# Design review: a nanobody against 2-amino-4-hydroxy-6-hydroxymethyldihydropteridine diphosphokinase

The target was 2-amino-4-hydroxy-6-hydroxymethyldihydropteridine diphosphokinase from a Gammaproteobacteria bacterium.

Target sequence: MAQVYISVGSNLERERNIATALQALTESYGELQQSSVYESAAVGFDSAPFYNLVVGFSTQESPRVIQDQLHAIEDRCGRQRTATLSARTLDLDLLLYDDQVMTDGKLVLPREDINRYAFVLGPLAEIAAASRHPVTAVSYAEMWAAFDDSDQPLTRIDWPPTVRPVGE

Starting nanobody: QVQLQESGGGLVQPGGSLRLSCIASGRTSLIASIGWFRQVPGKERTFVSGIYLKDGDTYYVNSVKGRFTISRDRAKNTVYLQMNSLKPEDTAVYYCAAFVLKEFKLYWGQGTQVTVSS

Modelled complex:
């Protein structure tokens, strides 16, 4: 069994697409370790804010098989929206597969996003705090504490969303 | 602010051994970890081995486990890579890298050539 971590993000119909992704991942891999869900502020033109989280699970599947499954889930979410012009707004990225370090085309482990983005490192450190990055040998808790997130604010949001009755 | 100098590369026959050295200078107290990467011409640099300097924990890519050993000499600000049972596929330029946690940055040495051929 290998311990796997996945980054999950969406900036279009974020609640629906995140929920669909989590259901699909649960169907494929069983019970997930889940971080809090965060809103990350969009920076740059034409960019809407994201919901982001990290999930973890154990599997016997290879990194390539997992990547193919993630692509299939992304495609399913895009096609369910039916608009060919609307963005495919679900991003599922393989971050870590045990302590494996590899490059195989677009499949790169550990994923560089861990070192670059608060919306990856913060949630990862939440659920994998004592684990160490396989290249730097530094724990994700230590990495998060040292990370300069002044230009990458995160806001924790309530998940799953609460629906208030009409008239309250 | 951190400088690294590798040494110890060379030509060796399959099954042979080499010991690489990486000497760190400058603001070495800022270094959280030191590691070795290797690069074959036309390919990306790939991780080989690393050591976390605070507690000495070590990490290896699977292809070198049991053959390579990373170690350190704190007094000399030096990290070593002992490379045993060398194979032709270990032929590469080997780079030392130092990770400075406060900067989220890797500093690189200039590399040392290792060639394994009969």

All structures and binding outcomes described here were computed, and none was measured.

## Y52F

Y52F, in the binder's CDR2 (numbered sequentially along the chain), was predicted to destabilize the complex relative to the parent, the best design so far. Y52 had rested against target R132, A137 and V138 and hydrogen-bonded to E142. The mutant could not be placed reliably on the target. Phenylalanine keeps the ring but lacks the hydroxyl, which suggests that the bond to E142 mattered.

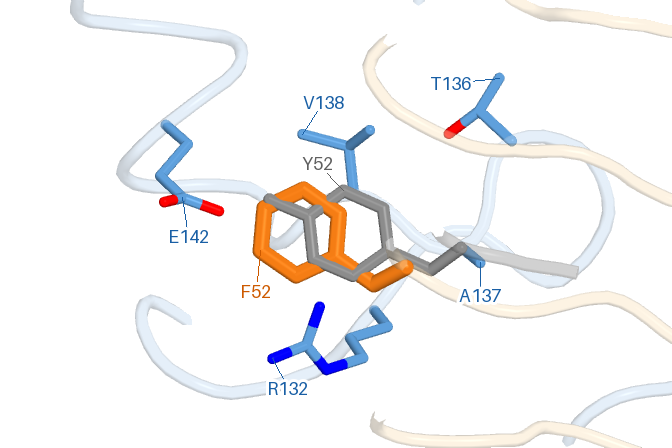
Y52F, with the old side chain in gray, the new one in orange, and target R132, T136, A137, V138 and E142 in blue. These views use one predicted model apiece and draw its polar contacts as dashes; the description keeps to bonds found in a majority of the models.

## L101D

The modelled interaction got weaker with L101D in CDR3. The parent's leucine lay against target V138, M143 and A146, whereas the mutant had no dependable binding position. Burying a carboxylate on such a nonpolar patch would probably cost hydration with little in return.

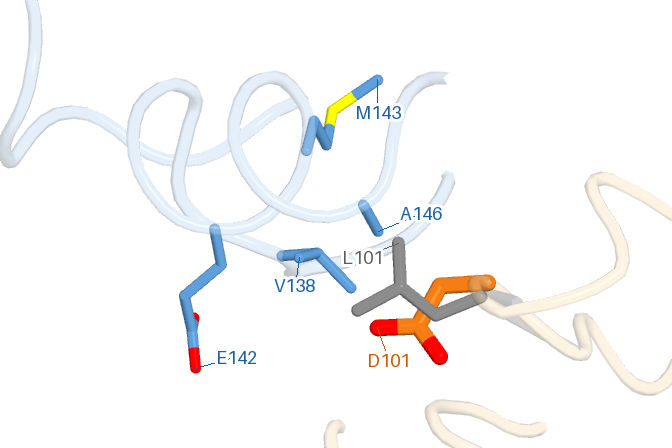
L101D, laid onto the parent's pose, with target V138, E142, M143 and A146.

## Y59Q

Y59Q, in CDR2, was predicted to destabilize the complex. The tyrosine had contacted target R132 and A137, and no trustworthy arrangement emerged with glutamine. A flexible, polar amide may have been a poor substitute for the ring's broad packing surface.

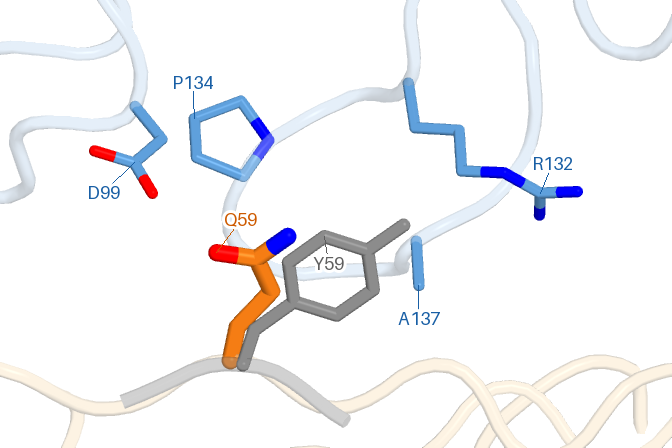
Y59Q with target D99, R132, P134 and A137.

## Y52I

With Y52I the modelled interaction weakened, and the mutant's placement was uncertain. Isoleucine could offer hydrocarbon to target A137 and V138, but like phenylalanine it cannot hydrogen-bond to E142. That shared deficit was the simplest reading of both results, and Y52 stayed.

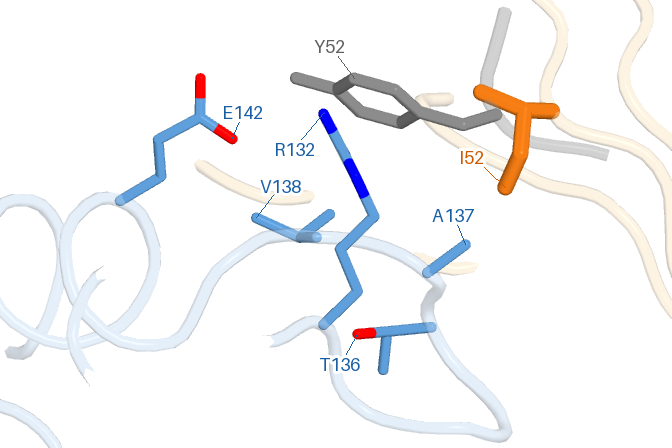
Y52I with target R132, T136, A137, V138 and E142.

## Y59W

Y59W was predicted to stabilize the complex. Where tyrosine had touched target R132 and A137, tryptophan gave up R132, lay along P134, V135, T136 and A137, and hydrogen-bonded to the backbone of P134. Either the wider coverage of this loop or the new bond could have explained the gain. The mutant became the parent.

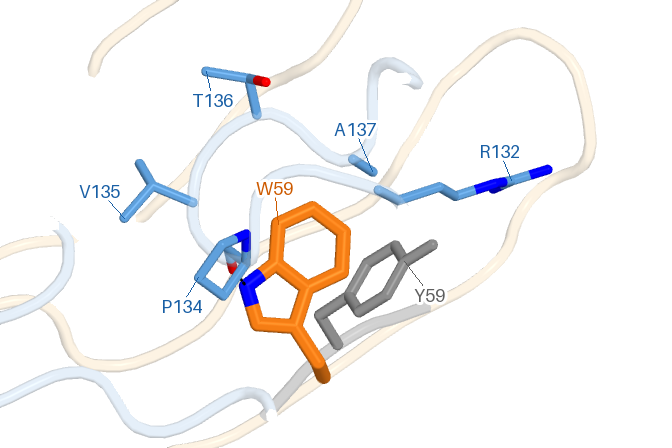
Y59W with target R132, P134, V135, T136 and A137.

## L101W

L101W made the modelled interaction much weaker. Leucine's contacts with target V138, M143 and A146 gave way to a complex with no well-defined geometry. Tryptophan is also hydrophobic, so the likely problem was fitting its large, rigid ring against the target helix that carries M143 and A146.

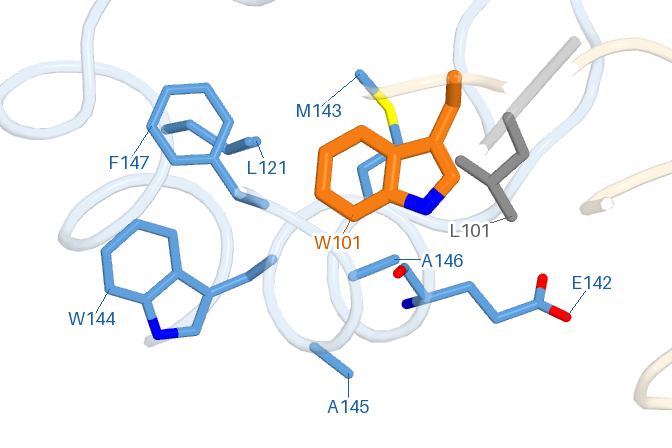
L101W with target L121 and the stretch from E142 to F147.

## F99L

A large destabilization was predicted for F99L in CDR3. The binder's F99 had covered target T136 and V138, and the leucine mutant did not dock convincingly. Leucine preserves nonpolar character, so the reach or flat face of the ring may have been what counted.

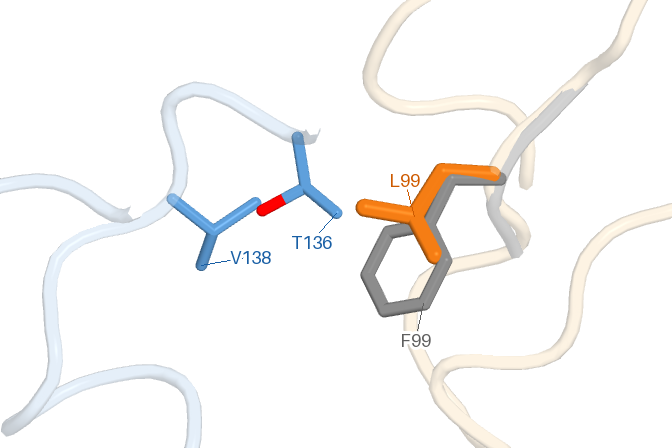
F99L, laid onto the parent's pose, with target T136 and V138.

## F104Y

F104Y, also in CDR3, was predicted to destabilize the complex severely. F104 had nestled among target N115, L121, M143, A146 and F147, but the mutant could not be positioned with any assurance. In this largely hydrophobic site, the added hydroxyl may have been crowded or left without a hydrogen-bonding partner.

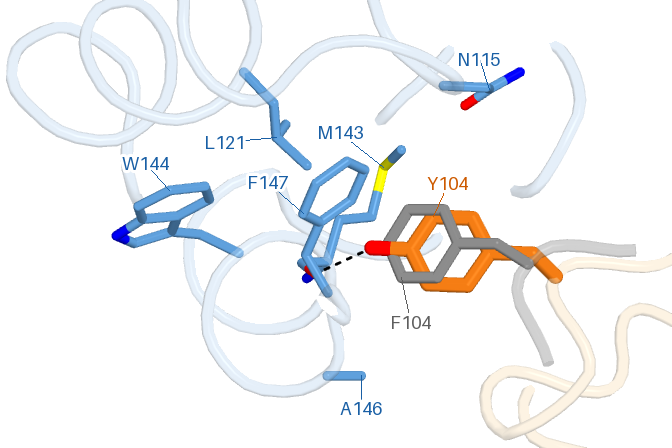
F104Y with target N115, L121, M143, W144, A146 and F147.

## S33M

The modelled interaction became far weaker with S33M in CDR1. The small serine had sat against target T136 and hydrogen-bonded to its backbone. Methionine has no hydroxyl and needs more room, and either difference could explain why the mutant lacked a credible binding mode.

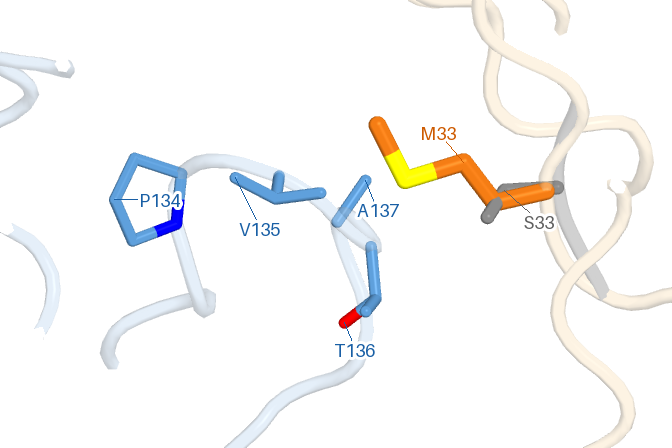
S33M, laid onto the parent's pose, with target P134, V135, T136 and A137.

## L101V

L101V was predicted to destabilize the complex sharply, leaving its geometry in doubt. Valine is shorter than leucine and branches nearer the backbone, so it may have been unable to span target V138, M143 and A146. Being aliphatic was apparently not enough here.

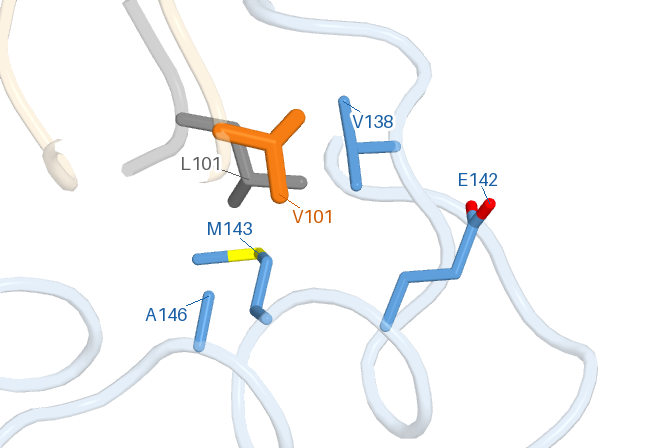
L101V with target V138, E142, M143 and A146.

## L101Y

L101Y also left the modelled interaction much weaker. No reliable arrangement replaced leucine's fit against target V138, M143 and A146. With charged, shorter and aromatic replacements all disfavored, the patch appeared to select for leucine's size and shape as well as its hydrophobicity.

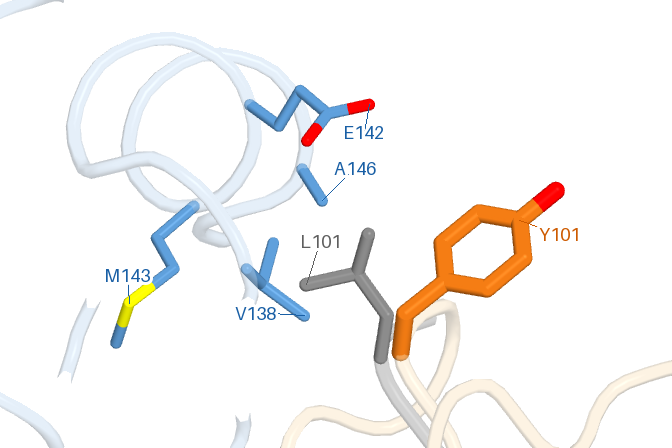
L101Y, laid onto the parent's pose, with target V138, E142, M143 and A146.

## F99Q

For F99Q the prediction was a strongly destabilized complex. Glutamine put a polar amide where the ring had met target T136 and V138, and the mutant's position was unresolved. Since nonpolar leucine had fared poorly too, loss of the ring was a better common explanation than polarity alone.

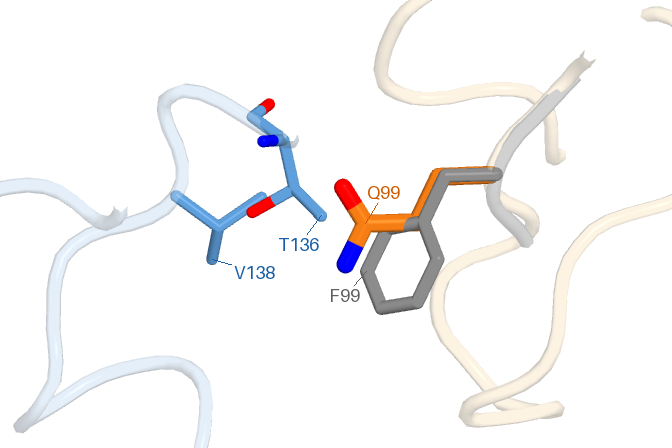
F99Q, laid onto the parent's pose, with target T136 and V138.

## W59T

W59T weakened the modelled interaction. Like tryptophan, threonine hydrogen-bonded to the backbone of target P134 and touched P134 and A137, but it no longer reached V135 or T136. The loss despite a retained bond suggested that packing along the loop was the more valuable contribution. W59 was kept.

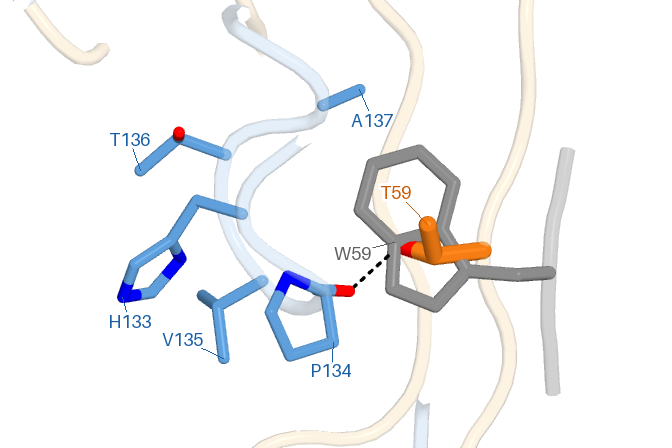
W59T with target H133, P134, V135, T136 and A137.

## D57Y

D57Y, in CDR2, was predicted to stabilize the complex greatly. The aspartate had formed a salt bridge with target R132, while the tyrosine lay against R132 and A137. An exposed salt bridge often yields little once the cost of shedding water is paid, and the binder's D55 had already offered R132 a charge partner. A ring covering the arginine's long side chain plausibly added more than another carboxylate did. This edit was carried forward alongside W59.

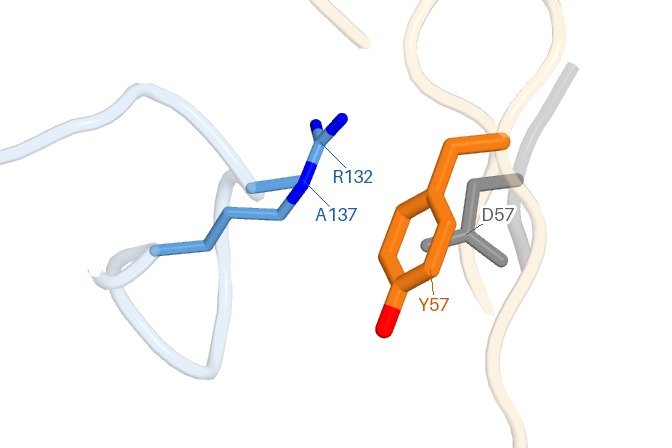
D57Y with target R132 and A137.

## F104D

With F104D, the modelled interaction got far weaker and no convincing complex formed. The edit removed the ring from among target N115, L121, M143, A146 and F147 and put a charge in its place. Together with F104Y, it pointed to a site that favored a ring with no polar group.

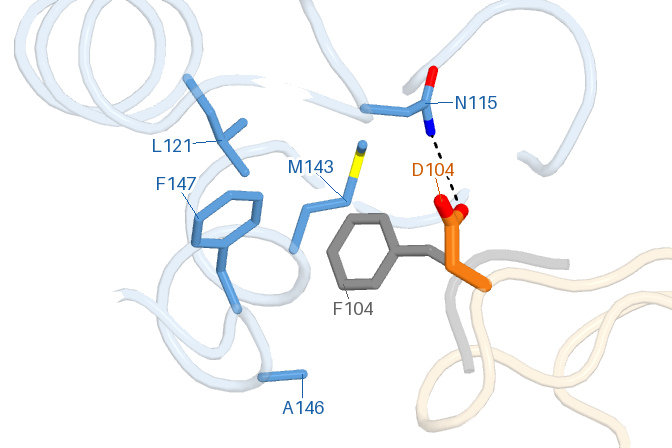
F104D with target N115, L121, M143, A146 and F147.

## W59L

W59L was predicted to stabilize the complex further. In this parent, tryptophan had touched target V135, T136 and A137 and hydrogen-bonded to the P134 backbone. Leucine lost that bond and the T136 contact, and fitted against P134, V135 and A137. The binder's Y57 also lost its contact with A137.

These contacts did not fully explain the gain. Still, leucine and tryptophan both reached V135, which threonine and the original tyrosine had not, so nonpolar contact there seemed more useful than the hydrogen bond. Leucine was tested only with Y57 present and may have suited that bulkier neighbor. The mutant became the parent.

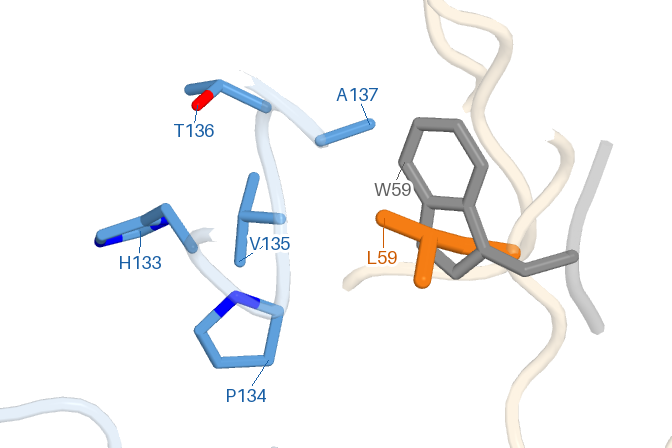
W59L with target H133, P134, V135, T136 and A137.

## S33M

Made on the parent carrying Y57 and L59, S33M was again predicted to destabilize the complex heavily. Serine had still been touching target T136 and bonding to its backbone, and the methionine mutant again had no secure placement. The CDR2 edits had evidently not made this replacement tolerable, and S33 stayed.

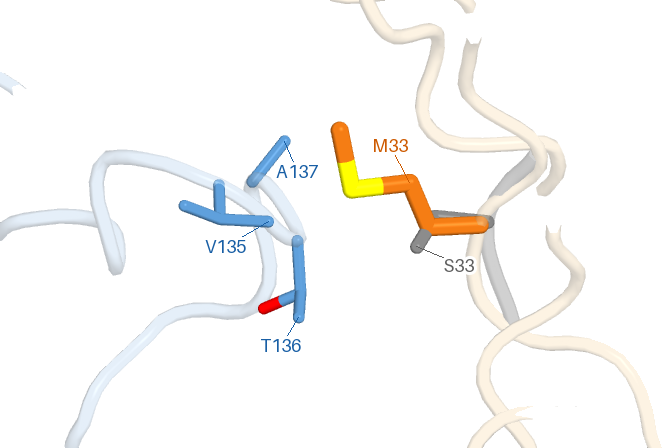
S33M, laid onto the parent's pose, with target V135, T136 and A137.

## The final design

The best design carried D57Y and Y59L, the latter reached by way of tryptophan. Its modelled interaction was much stronger than that of the starting nanobody, and its interface was predicted with confidence. The model also showed a salt bridge between the binder's unedited K54 and target E142 that had been absent at the start.

Final sequence: QVQLQESGGGLVQPGGSLRLSCIASGRTSLIASIGWFRQVPGKERTFVSGIYLKDGYTLYVNSVKGRFTISRDRAKNTVYLQMNSLKPEDTAVYYCAAFVLKEFKLYWGQGTQVTVSS

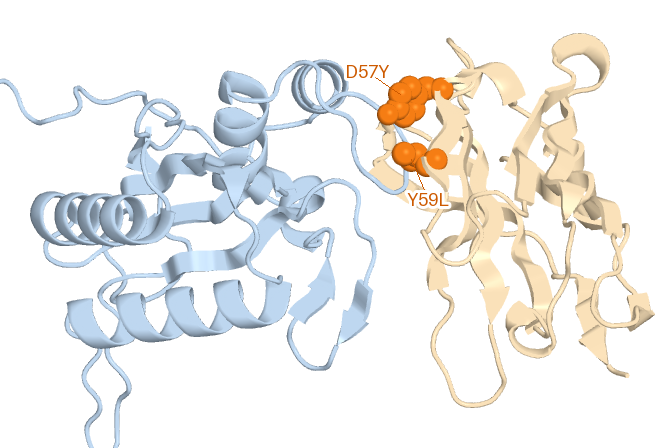
The whole final complex, with the target in pale blue, the binder in pale orange, and the side chains that differ from the start as orange spheres.

## What the target wants from a binder

The predictions favored close, mostly nonpolar coverage of the target's R132 to V138 loop and the helical surface beside it. On the helical side, they favored binder F104 among target N115, L121, M143, A146 and F147, and binder L101 across V138, E142, M143 and A146. Along the loop, they favored phenylalanine at binder position 99 over T136 and V138, tyrosine at 57 against R132, and a hydrophobic side chain at 59 that reached V135, with leucine the best of those tried.

The polar side chains worth keeping appeared to be binder S33, bonded to the target's T136 backbone, and Y52, bonded to E142. Binder K54 and D55 paired with target E142 and R132, while framework F37 and F47 both touched target V135, and F47 also met target V101. Those positions were never edited, so their value remained untested.

The predictions argued against charge at binder 101 or 104, a hydroxyl on the ring at 104, shorter or aromatic side chains at 101, and loss of the ring at 99. They also disfavored losing the hydroxyl at 52, methionine at 33, and glutamine or threonine at 59. Even seemingly conservative edits were costly in CDR3, while the predicted gains came at CDR2 positions 57 and 59, where a well-fitted side chain could outweigh a salt bridge or a hydrogen bond.